Designing a nanobody against a head-tail adaptor protein

The target is a head-tail adaptor protein from Gammaproteobacteria: MRAWWDDRLVAGRYLRAEGRLLLIDDARDVTGQQVEMQIACSELVGLVGEYRPAEGVPVGCRVHLMHEAPVLDEMQRVTAYKTRAEVAVIEVGRPQPGDQLVVDGELYNVTDYADDTDDGVVRGLWLERP

The starting nanobody, numbered sequentially along its chain: QVQLQESGGGLVQAGGSLRLSCAASGFDFEYFNMGWYRQAPGKEREFVAWITYQGNTNYADSVKGRFTISRDNAKNTVYLQMNSLKPEDTAVYYCARSLSFDPYSPDYWGQGTQVTVSS

The predicted pose of the binder on its target:
Amino acid sequence: MRAWWDDRLVAGRYLRAEGRLLLIDDARDVTGQQVEMQIACSELVGLVGEYRPAEGVPVGCRVHLMHEAPVLDEMQRVTAYKTRAEVAVIEVGRPQPGDQLVVDGELYNVTDYADDTDDGVVRGLWLERP
Amino acid sequence: QVQLQESGGGLVQAGGSLRLSCAASGFDFEYFNMGWYRQAPGKEREFVAWITYQGNTNYADSVKGRFTISRDNAKNTVYLQMNSLKPEDTAVYYCARSLSFDPYSPDYWGQGTQVTVSS
Repeated sequence: MRAWWDDRLVAGRYLRAEGRLLLIDDARDVTGQQVEMQIACSELVGLVGEYRPAEGVPVGCRVHLMHEAPVLDEMQRVTAYKTRAEVAVIEVGRPQPGDQLVVDGELYNVTDYADDTDDGVVRGLWLERP
Repeated sequence: QVQLQESGGGLVQAGGSLRLSCAASGFDFEYFNMGWYRQAPGKEREFVAWITYQGNTNYADSVKGRFTISRDNAKNTVYLQMNSLKPEDTAVYYCARSLSFDPYSPDYWGQGTQVTVSS
């Protein structure tokens, strides 16, 4: 895939193109002059979901879901197993506890963040059924 | 304590093969996605191969068709079969784990094993 140079086009970032959610695998400045880039991508297929912010309009998104994900303490010990979702910021914006997510035919409450680092690209979310 | 211990590195001639292993302990291995990464001298660490807890795989373009990642949950081990090795594959290879499906977000890393491919 060829694109105009953009400093946001780096490996590990997502983009939306032609109704698809793509993970950038590699991005190279073709000339070294910040004009054109060569981008290799993988499509993120995930489950189809609907993100429902407590305030605002629901949006469609891709969801990576793990029903029995381990909850880890600071000592890396499992303290519980909970449903974990992962969503792309480019699709849902900034998700927050108190929002809801519909995925795999079920409604979930978003209870907390499940990731250690907010990189502005993906967010891990703990889910509970109402 | 979480541990990831890589093994199987060494010196090999171009066109040869190596199989790397990463033995995991101190966590419930079957719930984690696992990956292999590499770092050549003077370069940034780069993604090589990824396997989800469900067994789905992804590869960097530079290794597709030559490298195969696999896992054995009974042995808490992830493997990287490296065939048709090139001098450009010379690097320290790292194993990593993550709960995230994004291969660019590992949360724990092994110490690495050296792979050297001579021409």

Every structure and binding outcome here is computed rather than measured.

Does L99F, in the binder's CDR3, reduce binding to the target?

Result: Yes, predicted binding falls. Leu99 rests against target Pro70 and makes a backbone hydrogen bond to Arg84. The variant has no reliable pose, perhaps because the ring is too bulky. The starting design remains the incumbent, the best so far.

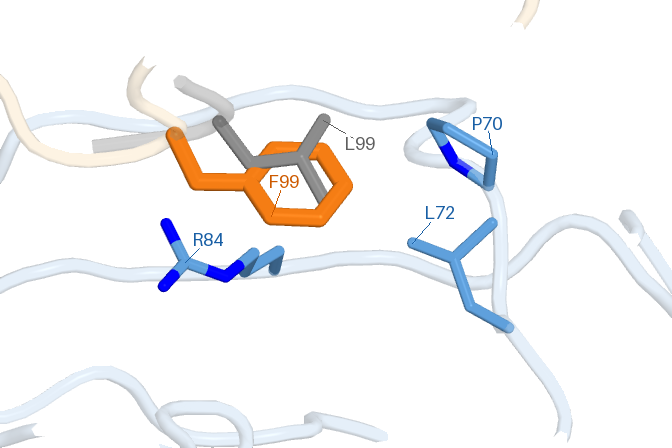
L99F near target Pro70, Leu72 and Arg84, with the old side chain gray, the new one orange and target residues blue. Throughout, dashed lines are the polar contacts of just the one model drawn; the description keeps to bonds found in a majority of the models.

Do Y31E in CDR1 and S100N in CDR3 together improve, impair or maintain binding?

Result: They likely impair it greatly. Tyr31 lies against target Glu68, Pro70 and Tyr81, while binder Ser100 hydrogen-bonds to target Glu86. No convincing pose emerges afterward. The new glutamate might repel Glu68, but either edit could be responsible.

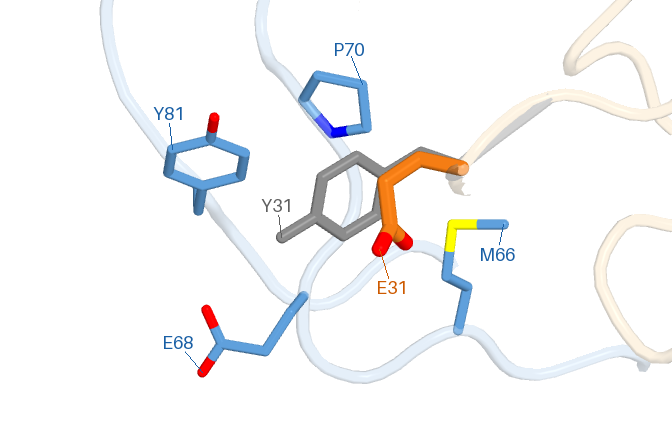
Y31E overlaid on the earlier pose, near target Met66, Glu68, Pro70 and Tyr81.

Good or bad for binding: S105R in CDR3?

Result: Good, by prediction. Ser105 has no lasting contact, whereas arginine reaches target Asp119 for a salt bridge and leans on Val122. A long, positive side chain appears to suit this acidic loop. Binder Leu99 also gains contact with target Leu72, and binder Asp102 a hydrogen bond to target Tyr14. This variant becomes the incumbent.

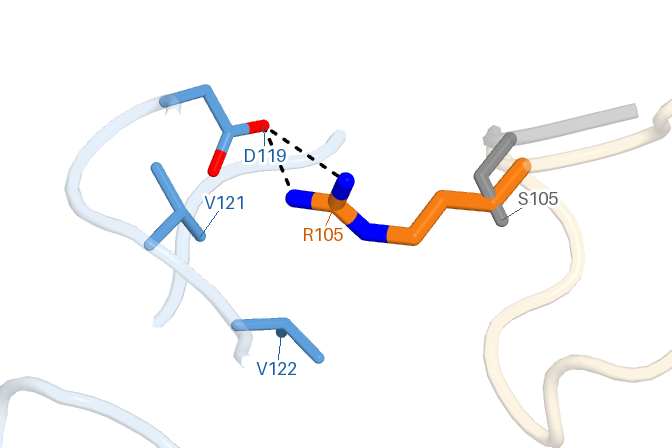
S105R near target Asp119, Val121 and Val122.

Does N58I in CDR2, combined with R105S, reduce binding?

Result: Yes, it is predicted to. Asn58 only grazes target Ser42, and isoleucine finds target Leu44 instead. However, the reversion removes the salt bridge and the other contacts gained with Arg105, which probably outweighs the new hydrophobic contact. Neither edit is kept.

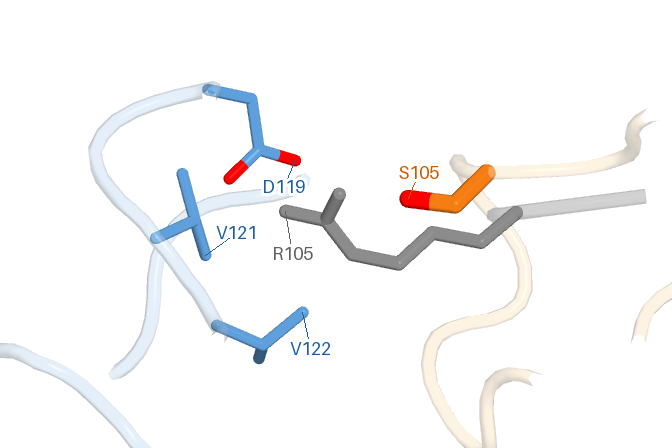
R105S near target Asp119, Val121 and Val122.

Would Y53S in CDR2 with S100I improve, impair or maintain binding?

Result: A large impairment is expected. The pair removes the ring lying on target Met66 and the hydroxyl bonded to target Glu86, and the variant cannot be placed reliably. The two losses cannot be weighed separately.

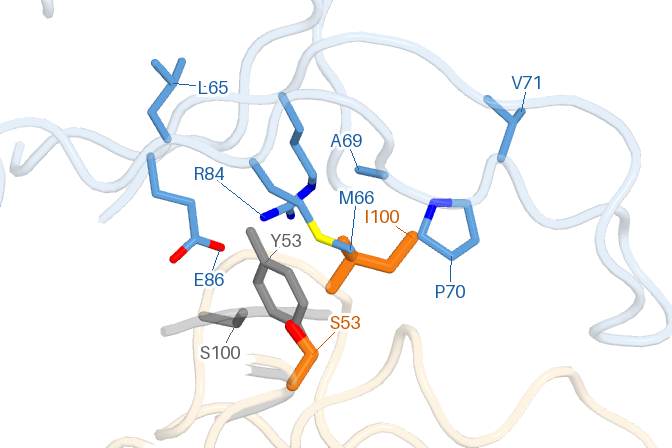
Y53S and S100I overlaid on the earlier pose, with target residues including Met66 and Glu86.

Good or bad for binding: F101L in CDR3?

Result: Very bad, as modelled. Phe101 fits against target Leu44, His64 and Glu86, with a backbone hydrogen bond to the last. Leucine is also hydrophobic but yields no dependable pose, suggesting that this site needs a broad, flat ring.

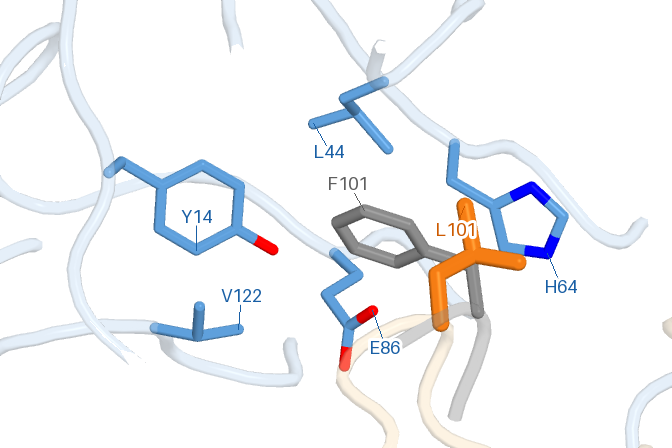
F101L among target Tyr14, Leu44, His64, Glu86 and Val122.

Does Y53E reduce binding?

Result: Yes, predicted binding drops sharply. Tyr53 covers target Met66, and with glutamate the pose is uncertain. A charged carboxylate is probably a poor partner for nonpolar methionine, which often favors aromatic neighbors.

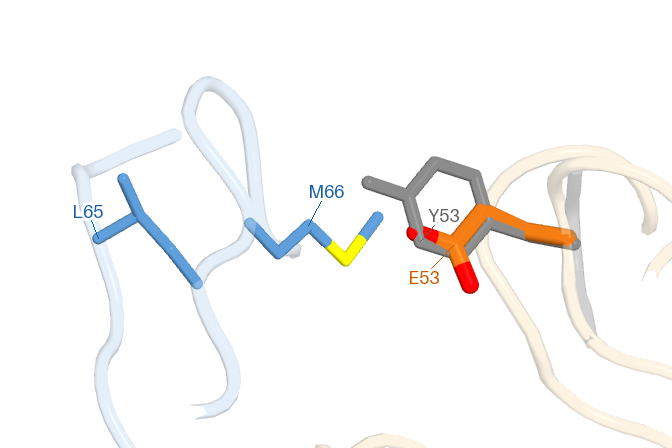
Y53E overlaid on the earlier pose, near target Leu65 and Met66.

Do Y31F and L99V together improve, impair or maintain binding?

Result: They likely improve it. Phe31 keeps the tyrosine's contacts with target Met66, Pro70 and Tyr81. Val99, like leucine, touches target Pro70 and Leu72 and retains the backbone bond to Arg84. Binder Arg97 adds a hydrogen bond to the backbone of target Gln76. Trimmer nonpolar side chains may fit better, though their unchanged contacts do not explain the gain or single out either edit. Both join Arg105 in the incumbent.

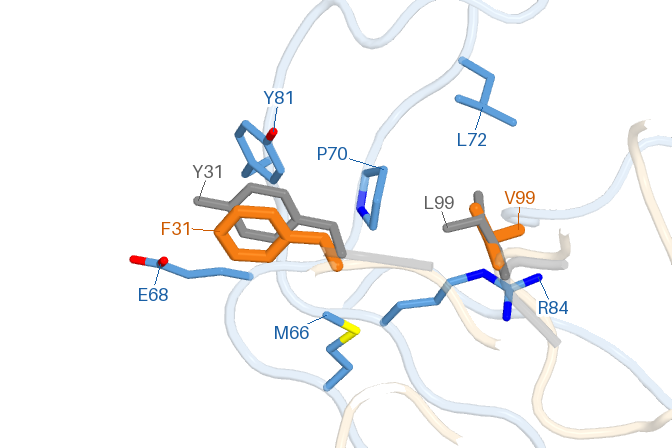
Y31F and L99V near target Met66, Pro70, Leu72, Tyr81 and Arg84.

Good or bad for binding: N58I with D107A in CDR3?

Result: Good, the prediction says. Position 58 trades a hydrogen bond to target Ser42 for hydrophobic contact with Leu44. Asp107 only brushes target Leu72 and Gln76, and alanine makes no persistent contact. New salt bridges link binder Lys64 to target Asp25 and binder Arg105 to target Asp115, although binder Asp61 nears the like-charged target Asp26. Shedding negative charge may help against this acidic surface, but neither edit is isolated. Both enter the incumbent.

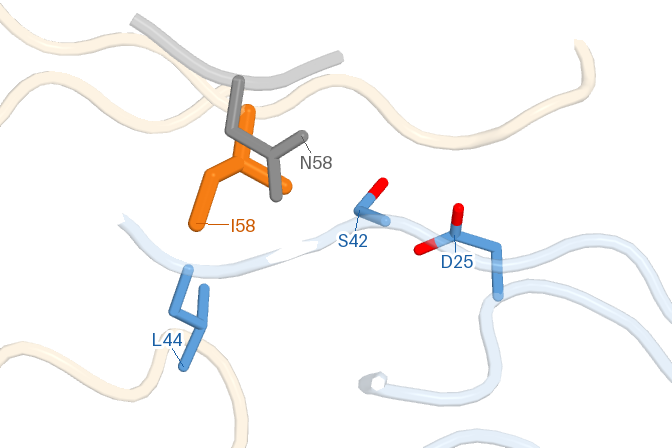
N58I near target Asp25, Ser42 and Leu44.

Does F32G in CDR1 reduce binding?

Result: Yes, a large reduction is computed. Phe32 spans a hydrophobic patch formed by target Pro70, Leu72 and Val78. Glycine gives no credible pose, presumably because it leaves the patch uncovered and may loosen the loop.

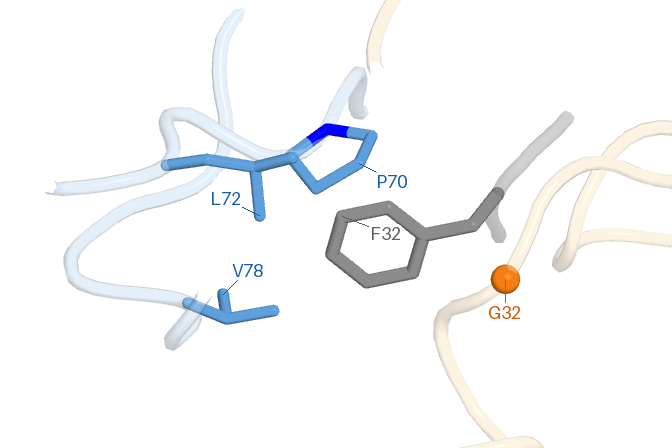
F32G near target Pro70, Leu72 and Val78.

Would Y53F with S100N improve, impair or maintain binding?

Result: It likely impairs binding severely, and the pose is unresolved. Phenylalanine preserves the ring that meets target Met66, so suspicion falls on losing Ser100's hydrogen bond to target Glu86. Still, the tyrosine hydroxyl could matter too.

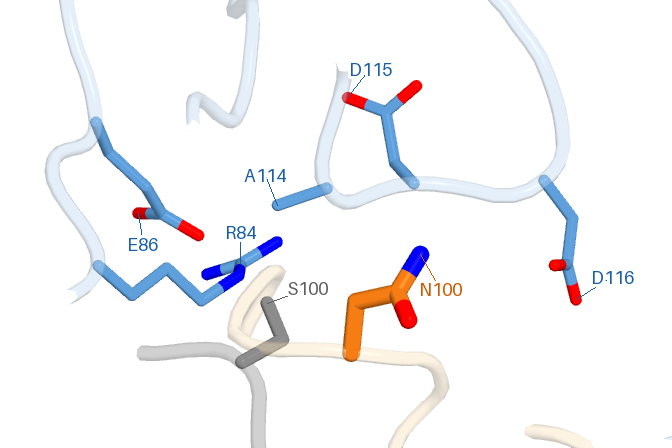
S100N near target Arg84, Glu86 and Asp115.

Good or bad for binding: D28L in CDR1 with R105S?

Result: Predicted to be very bad. Asp28 hydrogen-bonds to target Tyr81. Arg105 forms salt bridges with target Asp115 and Asp119, bonds to the Thr117 backbone and touches Val122. The variant has no trustworthy pose, plausibly because polar anchors disappear from both binder loops.

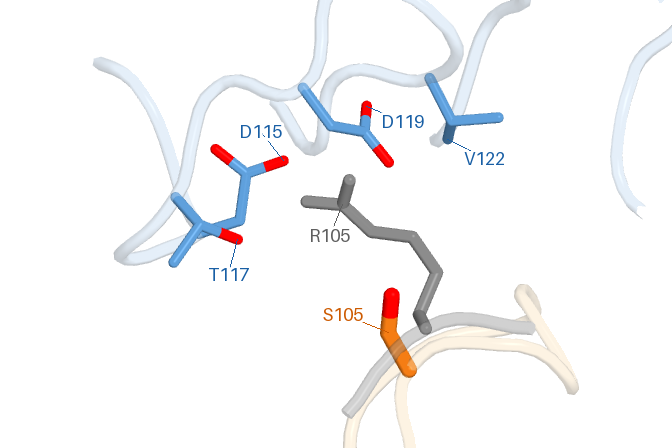
R105S overlaid on the earlier pose, near target Asp115, Thr117, Asp119 and Val122.

Does D102F in CDR3 reduce binding?

Result: Yes, modelled binding is far weaker. Asp102 sits against target Tyr14 and hydrogen-bonds to it, whereas phenylalanine contacts target Leu44 and Val122. The binder shifts, separating its Ile58 from target Leu44 and its Lys64 from target Asp25. The added hydrophobic contact apparently cannot repay these losses.

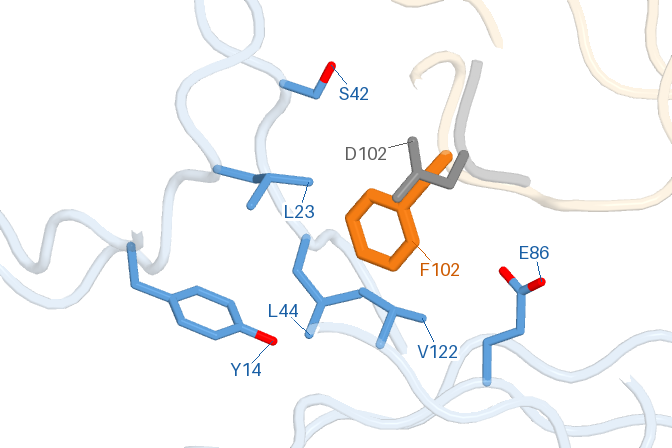
D102F with target residues including Tyr14, Leu44 and Val122.

Does D102S improve, impair or maintain binding?

Result: It likely impairs it greatly. Serine loses the hold on target Tyr14 and merely skims Leu23, Glu86 and Val122. Since small and large replacements both fare badly, the aspartate's bond to Tyr14 seems to be what matters.

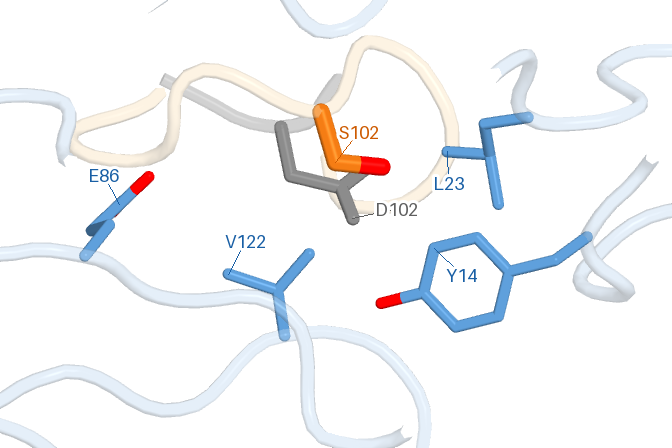
D102S near target Tyr14, Leu23, Glu86 and Val122.

Good or bad for binding: F32V?

Result: Very bad in the prediction, with no settled pose. Valine is nonpolar but probably too short to cover target Pro70, Leu72 and Val78 as phenylalanine does. Together with the glycine variant, this suggests that size matters here.

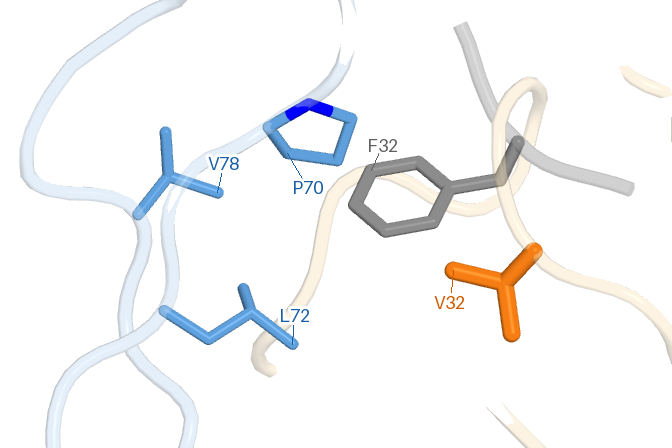
F32V near target Pro70, Leu72 and Val78.

Does F32Y, paired with Y104F in CDR3, reduce binding?

Result: Yes, a steep fall is predicted, and placement becomes unreliable. One edit brings a hydroxyl to the target's hydrophobic patch around Leu72. The other takes one from the ring lying on target Ala11, Gly12 and Leu23. Burying a polar group may be costly, but the contacts cannot assign blame.

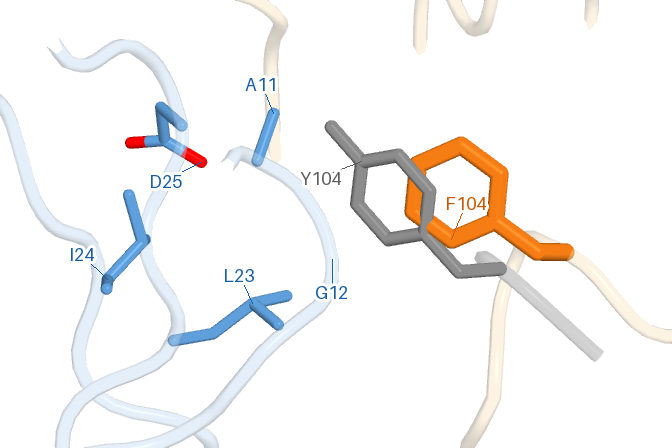
Y104F overlaid on the earlier pose, near target Ala11, Gly12, Leu23 and Asp25.

Do F31K and, in CDR2, N56Y improve, impair or maintain binding?

Result: They likely impair it heavily. Lysine gives up the ring's contacts with target Met66, Pro70 and Tyr81, a surface probably ill suited to charge. The binder repositions, with residue 56 moving from target Val45 to Gln76, and loses its Ile58 contact with target Leu44 and its hydrogen bond to target Tyr14. Either edit could drive the move.

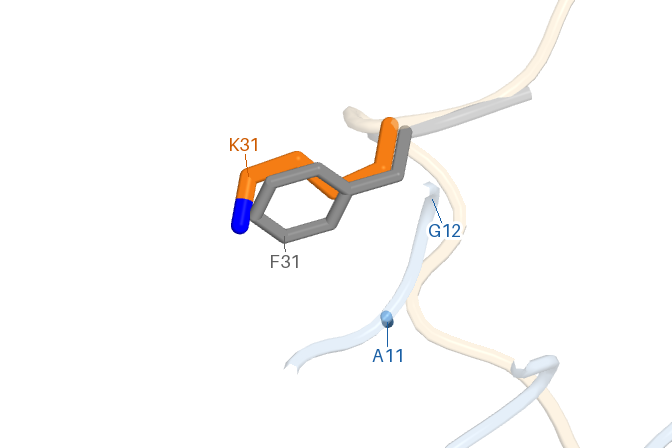
F31K with the old binder overlaid on the new pose, near target Ala11 and Gly12.

Good or bad for binding: N56P?

Result: Neither, as predicted binding is about the same. Asn56 touches target Val45 and proline has no stable partner, so that contact seems dispensable. The incumbent stays.

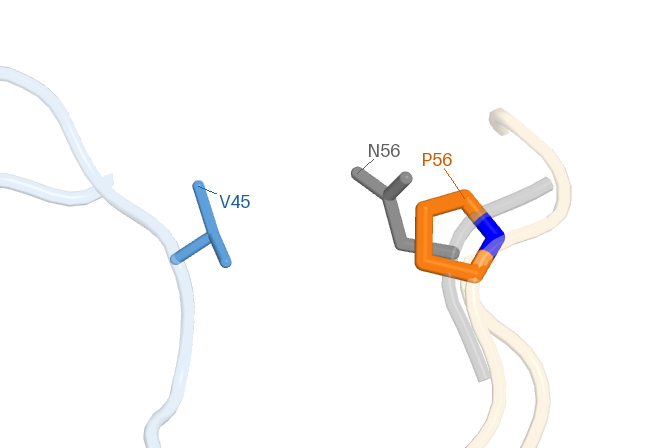
N56P near target Val45.

The best design overall carries Y31F, N58I, L99V, S105R and D107A. It is predicted to bind far better than the start, with moderate confidence in its interface.

Its sequence: QVQLQESGGGLVQAGGSLRLSCAASGFDFEFFNMGWYRQAPGKEREFVAWITYQGNTIYADSVKGRFTISRDNAKNTVYLQMNSLKPEDTAVYYCARSVSFDPYRPAYWGQGTQVTVSS

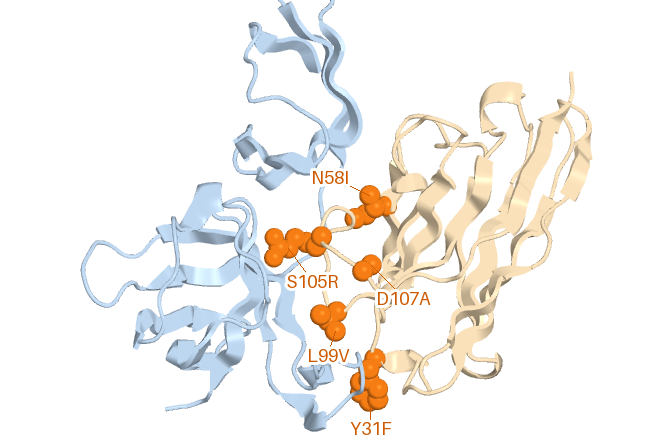
The final complex, with the target pale blue, the binder pale orange and side chains that differ from the start as orange spheres.

The predictions favor a binder that covers the target's nonpolar patches with rings: Phe31 and Phe32 around target Pro70, Tyr53 and Phe101 around target Met66 and His64, and Tyr104 by target Leu23. Compact Val99 and hydrophobic Ile58 accompany gains, as does uncharged Ala107, though each arrives with another edit.

Among polar positions, they favor long, positive Arg105 facing target Asp115 and Asp119, and Asp102 bonding to target Tyr14. Small Ser100, facing target Glu86, also looks worth keeping, although it is only changed in pairs. They disfavor shrinking the binder's rings at 32 and 101, adding a ring at 99, replacing Asp102 or Arg105, and placing negative charge at 53 or, less certainly, either charge at 31.